# Mutational series of a minibinder against a Strophariaceae cupin domain protein

The target was an (S)-ureidoglycine aminohydrolase cupin domain-containing protein from Strophariaceae.

Target sequence: MPKHIPSEQYLGTPYELHPKATIHPEIEHRPTDTEHYLLPAVFTVEKGFVVTAKYPGPGVFHIIEGEIQYEDTAKPGKPTVLNAGAVLHVEEGSVLRWSSPSMAKGFAVFHVPASIKSFDAFVVSE

Starting design, a helical minibinder of 75 residues: SKAELAKMTAEELKDKREMTEFRLRILRLQYKLAENNLNGLSPEEAKAYMKELRRRIKDTKQFLKDVKAAEKAAQ

Predicted structure:
Amino acid sequence: MPKHIPSEQYLGTPYELHPKATIHPEIEHRPTDTEHYLLPAVFTVEKGFVVTAKYPGPGVFHIIEGEIQYEDTAKPGKPTVLNAGAVLHVEEGSVLRWSSPSMAKGFAVFHVPASIKSFDAFVVSE
Amino acid sequence: SKAELAKMTAEELKDKREMTEFRLRILRLQYKLAENNLNGLSPEEAKAYMKELRRRIKDTKQFLKDVKAAEKAAQ
Repeated sequence: MPKHIPSEQYLGTPYELHPKATIHPEIEHRPTDTEHYLLPAVFTVEKGFVVTAKYPGPGVFHIIEGEIQYEDTAKPGKPTVLNAGAVLHVEEGSVLRWSSPSMAKGFAVFHVPASIKSFDAFVVSE
Repeated sequence: SKAELAKMTAEELKDKREMTEFRLRILRLQYKLAENNLNGLSPEEAKAYMKELRRRIKDTKQFLKDVKAAEKAAQ
């Protein structure tokens, strides 16, 4: 059965990963009866944030507003800039360093093992 | 508040506990990112942020204790 989460609801529960990077955990929905599930994320970032993530499953990003950039840590050098409307496919095991030259709002969804309970588990902290 | 927690059902308190546990994980993650210079903050900014995060972690841990106590009382 589909589950509708109104924007009013999830925008009211922001959590900061960084002073300039906010996520909205109310959009997350983890079923209890599968080995894998789809983990969505709504995010807002500002110039000056840096987050490195390691992906335990494949996913897709869609940039709704602004611009965000990533550097693939396996191919360091030139960051790739994603503008509004962009779609990015991310493979399991990728490690991407994210920042923004200005700001971005976006949505992503990841196909992850049931042992992964939320996207904070993706963030590289060491 | 403790008074507000006392009015809640066991199910509502379980949900509150889980969200508070998640909030605490996020605060600790923010602290690690700042401590390891992984979030793009200057050393001065990171020091100030870590001080504030330490305070928020302390307050959140106390709230979690209060929620757990209320949850046990509602069983």

The site on the target comprised a strand (Y15 to H18), neighbouring loops and a stretch near the C-terminus, around D120 and V123. The binder faced it with helix 2, the following loop and helix 3. All structures and binding effects described here were computed, not measured. Each trial mutated the best design so far, termed the working design.

## Trial 1: F22Y+R23H

Carrying F22Y+R23H, the binder was predicted to bind like the starting design. On helix 2, Y22 kept the phenylalanine's packing against target Y15 and S118, though not P25, and H23 lay against Y15 as arginine had. The largely conserved packing may explain the tolerance. Neither mutation was kept.

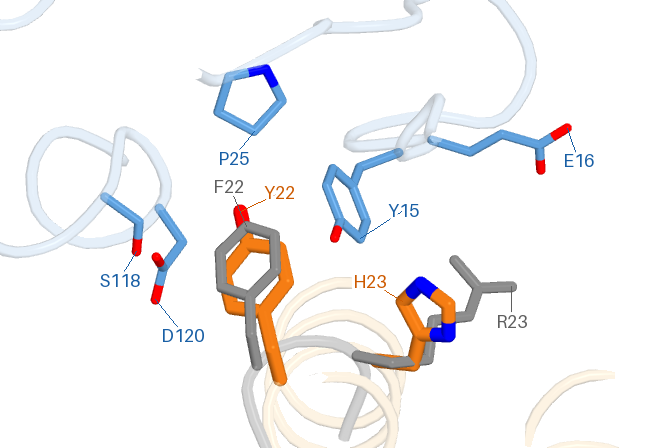
F22Y+R23H near target Y15, P25 and S118, with old side chains in gray, new ones in orange and target residues in blue. Throughout, dashed lines are the polar contacts of just the one model drawn; the text counts only contacts that most of the models share.

## Trial 2: F22N+Y49I

For F22N+Y49I, binding was expected to be far weaker than the working design's. Binder F22 had rested on target Y15, P25 and S118, and Y49, in helix 3, on target P19. The variant could not be placed reliably. Removing an aromatic ring from both patches plausibly left too little packing surface.

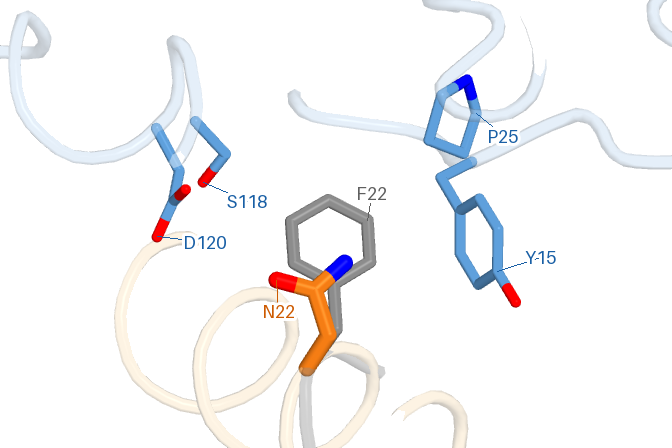
F22N overlaid on the earlier design's pose, with target Y15, P25 and S118.

## Trial 3: R23L+N39T

With R23L+N39T in place, modelled engagement of the target was far poorer, and no dependable complex emerged. Binder R23 had leaned on target Y15, while loop residue N39 had packed against target H18 and hydrogen-bonded to it through its own backbone. A β-branched threonine might distort that loop, but its effect could not be separated from the leucine's.

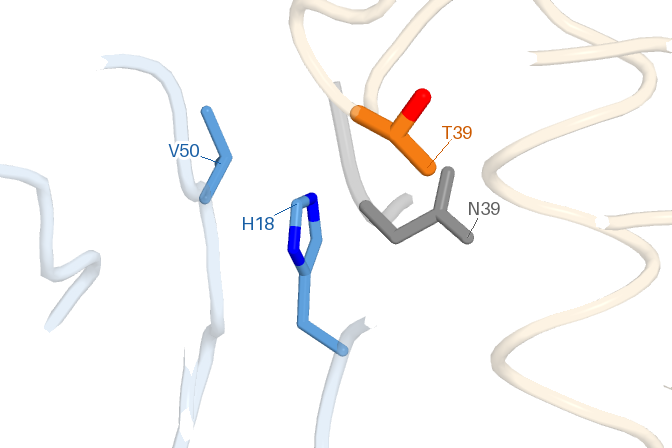
N39T beside target H18 and V50.

## Trial 4: K32F+R56G

Under K32F+R56G, interaction with the target was predicted to be strongly disfavoured, and the binding mode was uncertain. Phenylalanine could not reproduce the salt bridge from binder K32 to target E126. Binder R56 had only grazed target E16, so any cost of glycine may have come from destabilising helix 3.

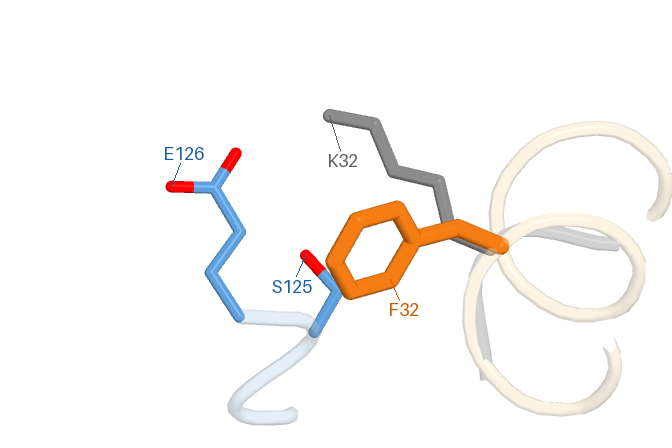
K32F overlaid on the earlier design's pose, with target S125 and E126.

## Trial 5: F22D+Q30R

F22D+Q30R was expected to raise affinity greatly, and this variant became the working design. R30 retained the glutamine's hydrogen bond to the target E16 backbone and its packing against L17, and added a hydrogen bond to Y15. D22 gave up the aromatic packing and lay close to the like charge of target D120, which would ordinarily be a liability.

The binder also shifted on the target. Binder D15 and R23 formed salt bridges with target K117 and D120, respectively, and binder I26 reached target V123. In exchange, binder R25 lost its bridge to D120, and binder L29 left D120 and V123. The gain may therefore have reflected the new seating of helix 2 as much as either side chain.

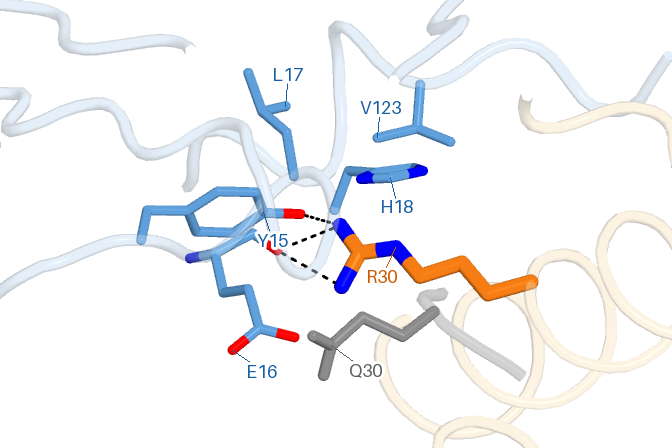
Q30R with target Y15, E16, L17, H18 and V123.

## Trial 6: D22L+R30M

In predicted binding, D22L+R30M was severely impaired, and its orientation on the target was unresolved. Leucine removed the like charge near target D120, but methionine could not supply the arginine's hydrogen bonds to target Y15 and the E16 backbone. Their loss may have outweighed any relief from repulsion.

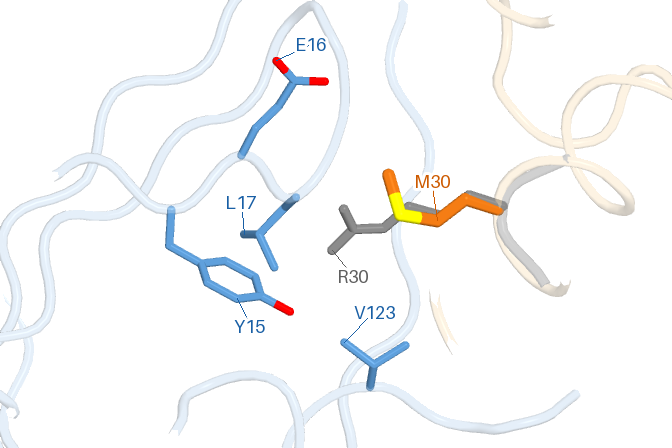
R30M overlaid on the earlier design's pose, with target Y15, E16 and L17.

## Trial 7: L38P+Y49M

Carrying L38P+Y49M, the binder was predicted to bind far worse than the working design, without a well-defined placement. Binder L38 had only brushed target V50, but proline could have constrained the loop next to binder N39. Methionine at 49 also removed the flat ring that had lain against target P19.

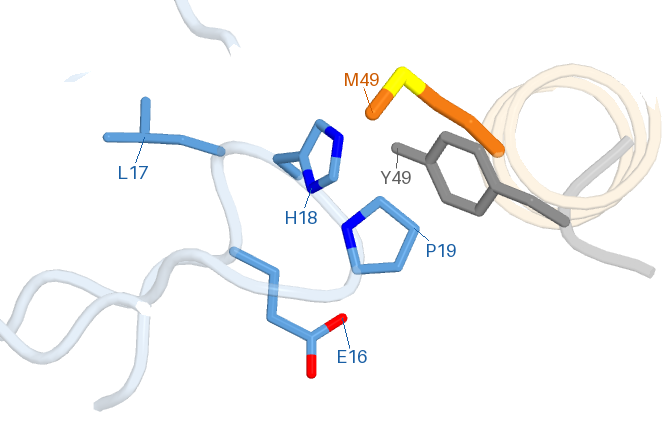
Y49M beside target E16, L17, H18 and P19.

## Trial 8: N39D+L41G

For N39D+L41G, much weaker binding was expected, and the complex could not be modelled with confidence. Binder N39 had contacted target H18 and shared a backbone hydrogen bond with V50, while binder L41 had covered target H18 and K20. Glycine removed that side chain and may have loosened the loop, although the added negative charge could also have contributed.

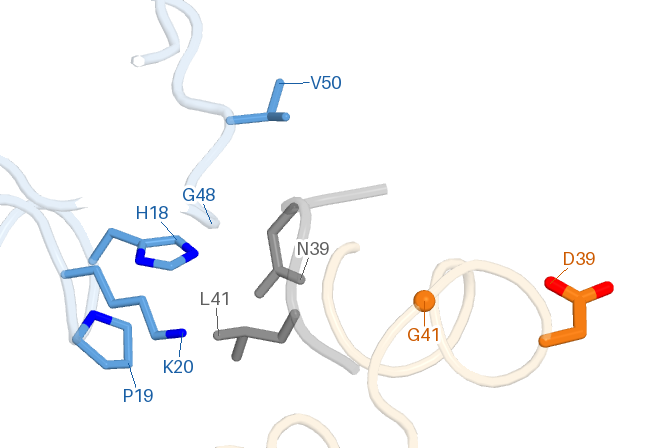
N39D+L41G overlaid on the earlier design's pose, with target H18, K20 and V50.

## Trial 9: L29R+Y49I

With L29R+Y49I in place, the target was predicted to be engaged far less well. Binder L29 had nestled against target V124 and S125, where a charged arginine may fit poorly, and Y49I again withdrew the ring from target P19. No trustworthy structure was obtained to distinguish these explanations.

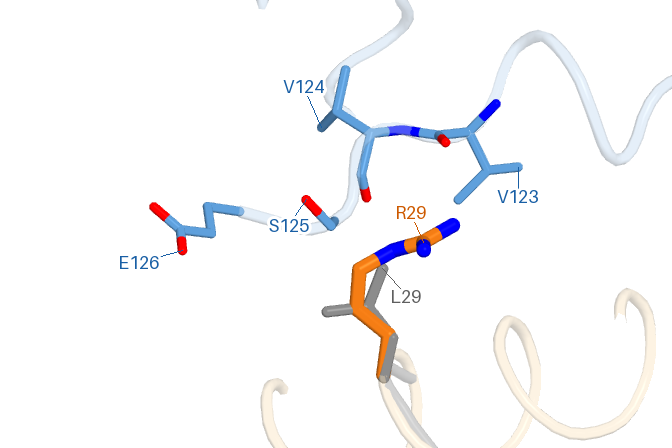
L29R overlaid on the earlier design's pose, with target V123 to E126.

## Trial 10: I26V+R30K

Under I26V+R30K, the computed interaction was strongly favoured, and both mutations joined the working design. The smaller V26 preserved packing against target D120 and V123. K30 gave up the hydrogen bond to target Y15 but bonded to the backbone of both E16 and L17, a role suited to lysine's compact ammonium group.

Elsewhere, binder R25 gained hydrogen bonds to the target backbone at D120 and V123, and binder R23 packed against D120. The charge of binder D22 no longer crowded that of D120. The shorter side chains may have let helix 2 settle more snugly, though neither could be credited alone.

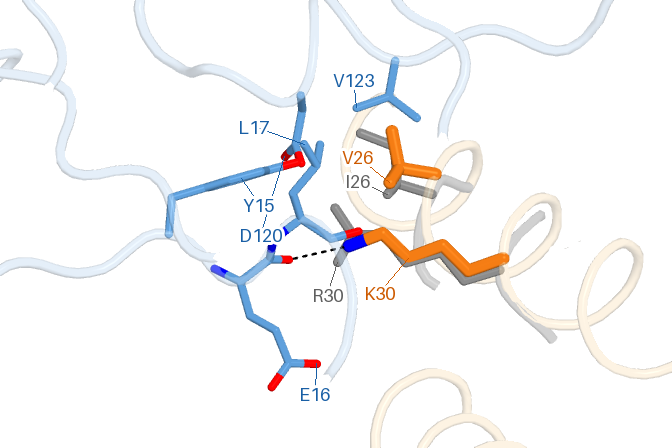
I26V+R30K with target Y15, E16, L17, D120 and V123.

## Trial 11: V26T+N39V

V26T+N39V was expected to lower affinity relative to the new working design. T26 kept the valine's packing and added a hydrogen bond to the target D120 backbone. V39 preserved the backbone bonds to target H18 and V50 but stopped packing against H18, and binder D22 again approached the charge of D120. Lost packing or the cost of burying a hydroxyl may have outweighed the added hydrogen bonding.

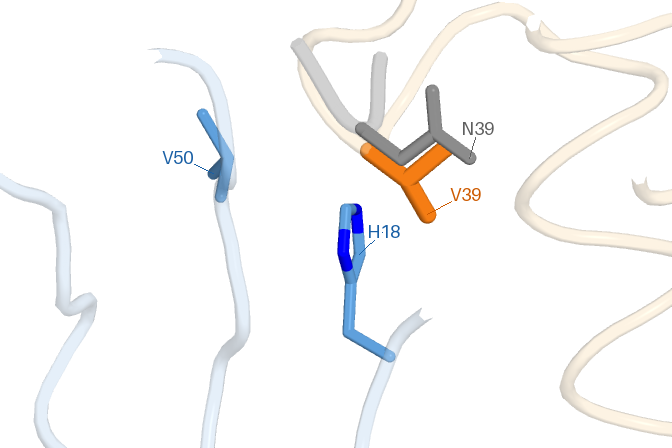
N39V beside target H18 and V50.

## Trial 12: D22R+K30V

Modelled binding of D22R+K30V was severely impaired, leaving the geometry of the complex in doubt. Binder D22 had packed against target D120 and hydrogen-bonded to the A121 backbone. Arginine might seem a better partner for D120, but any benefit was evidently insufficient alongside a valine that could not make the lysine's bonds to target E16 and L17.

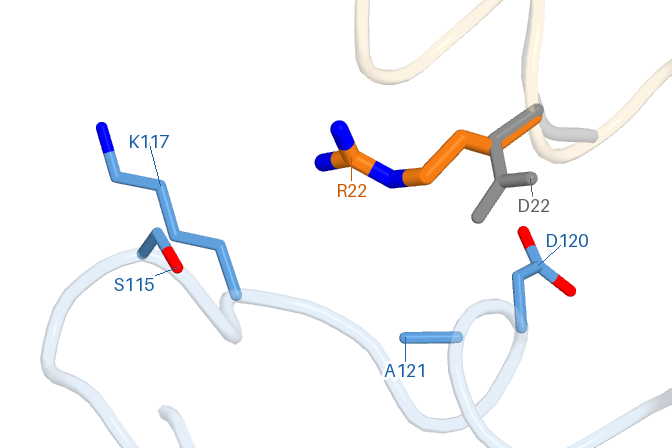
D22R overlaid on the earlier design's pose, with target K117, D120 and A121.

## Trial 13: M19W+K30I

Carrying M19W+K30I, the binder was predicted to bind far worse than the working design. M19, in helix 2, had lain against target K117, whereas the bulkier tryptophan only skimmed S118 and D120. I30 lost the hydrogen bonds to the target strand and scarcely reached L17. New contacts from binder L41 and Y49 apparently did not compensate.

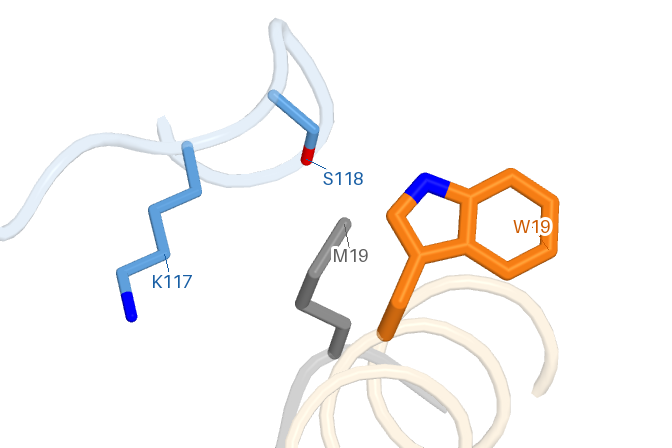
M19W near target K117 and S118.

## Trial 14: K30L+L33Y

For K30L+L33Y, binding was expected to be much weaker. L30 packed against target L17 but made no hydrogen bonds to the strand. Binder L33 had lacked a steady contact, and Y33 gained a hydrogen bond to the target V124 backbone. Together with the earlier nonpolar replacements, this suggested that packing could not substitute for hydrogen bonding at position 30.

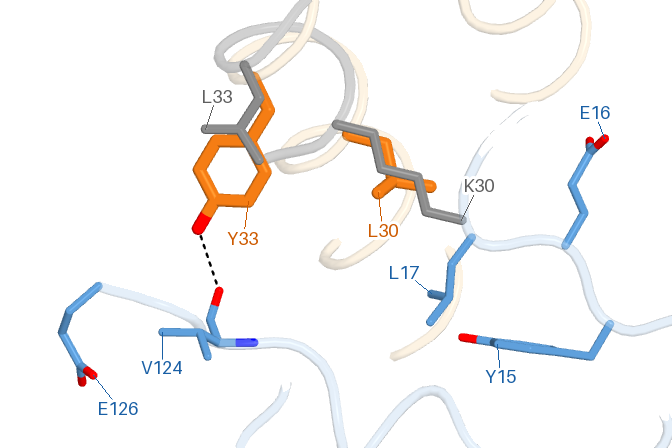
K30L+L33Y with target E16, L17, V124 and E126.

## Trial 15: K30H+N39D

With K30H+N39D in place, the target was predicted to be engaged about as well as by the working design, which was retained. H30 still hydrogen-bonded to the target backbone at L17, though not at E16, and D39 reproduced the asparagine's contacts with target H18 and V50. Tolerance of aspartate here pointed to L41G as the likelier problem in trial 8, although the backgrounds differed.

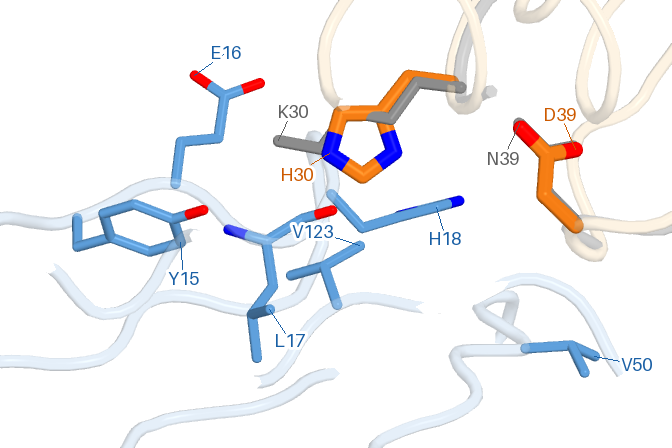
K30H+N39D with target E16, L17, H18 and V50.

## Trial 16: L29I+N39I

Under L29I+N39I, the computed interaction was essentially unaffected, and neither mutation was kept. I29 stayed against target V124 and S125 but left V123. I39 maintained both the packing against target H18 and the backbone bonds to H18 and V50, arguing against β-branching alone as the explanation for trials 3 and 11. Binder K30 lost its bond to target L17 but held that to E16.

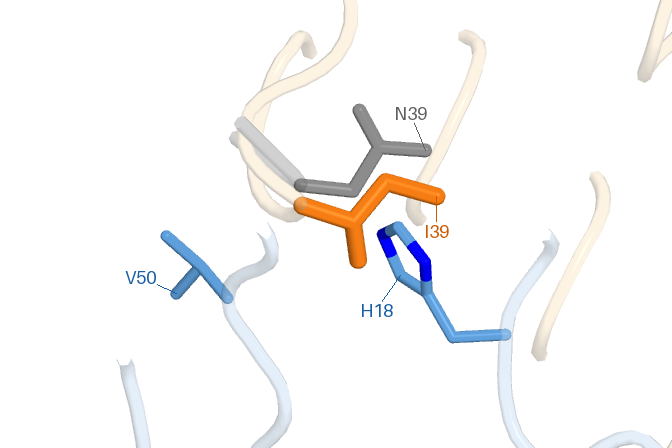
N39I beside target H18 and V50.

## Trial 17: R23N+Y49N

R23N+Y49N was expected to lower affinity sharply, and no reliable binding mode was found. A short, neutral asparagine could replace neither the salt bridge from binder R23 to target D120 nor the broad contact of binder Y49 with target P19. Either loss, or both, could have accounted for the result.

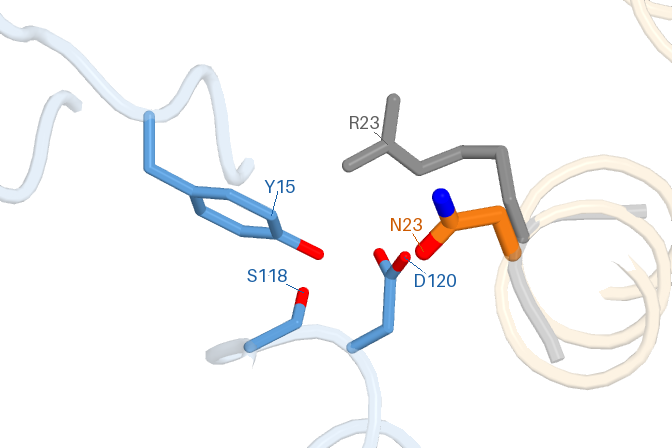
R23N overlaid on the earlier design's pose, with target Y15, S118 and D120.

## Trial 18: D15L+D22F

In predicted binding, D15L+D22F was impaired. L15 exchanged a salt bridge with target K117 for simple packing. F22 lay against target D120 and A121 without the aspartate's hydrogen bond to the A121 backbone, and did not regain its original contact with target Y15. Binder R25 also lost its bonds to the target backbone, suggesting that nonpolar contact was a poor substitute for this polar network.

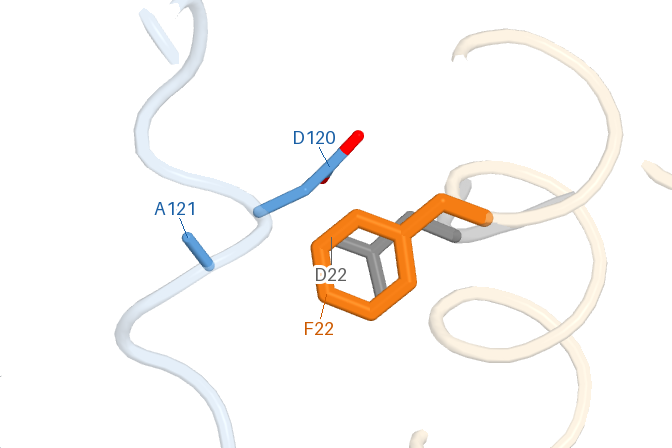
D22F beside target D120 and A121.

## Final design: F22D+I26V+Q30K

The best design overall came from trial 10 and was predicted to bind far better than the start. It carried F22D from trial 5, I26V, and a lysine at position 30 reached by way of arginine. Its interface was modelled with confidence.

Final sequence: SKAELAKMTAEELKDKREMTEDRLRVLRLKYKLAENNLNGLSPEEAKAYMKELRRRIKDTKQFLKDVKAAEKAAQ

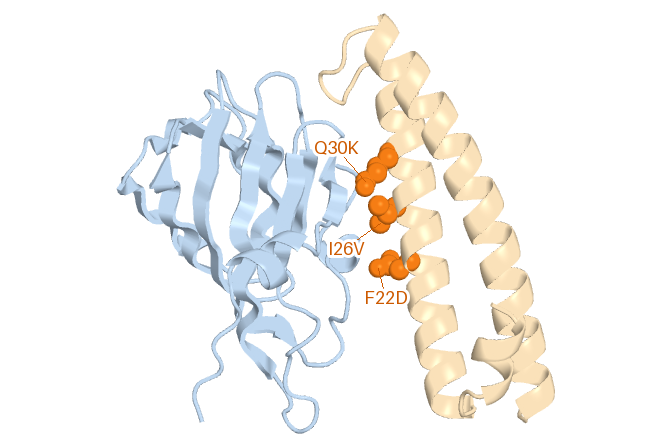
The whole final complex, with the target in pale blue, the binder in pale orange and side chains that differ from the start as orange spheres.

## What the target wants from a binder

Because mutations came in pairs, preferences at single positions remained inferences. Along the target strand, the predictions favoured a hydrogen-bond donor at binder position 30, able to reach the backbone of E16 or L17. Lysine served in the best design and a histidine variant was comparable, whereas every variant with a nonpolar residue there fared far worse. They also favoured tyrosine at 49 against target P19 and, less certainly, leucine at 41 against target H18 and K20. Salt bridges from binder E45 and R56 to target K20 and E16, respectively, flanked this patch. Position 39 bonded through its backbone and accommodated asparagine, aspartate or isoleucine, each of which also packed against H18.

Along the target's C-terminal stretch, the predictions favoured a polar network: binder D15 paired with target K117, binder R23 with target D120, and binder D22 and R25 bonded to the target backbone. Modest aliphatic side chains, valine at 26 and leucine or isoleucine at 29, suited the surface from target D120 to S125.

The changes to avoid, on these predictions, were a nonpolar residue at 30, loss of the ring at 49 and removal of the charged partners of target K117 and D120. Tryptophan at 19, arginine at 22 or 29, and glycine or proline in the binder's contact loop appeared only in much poorer variants, although each came with another mutation that could have been responsible.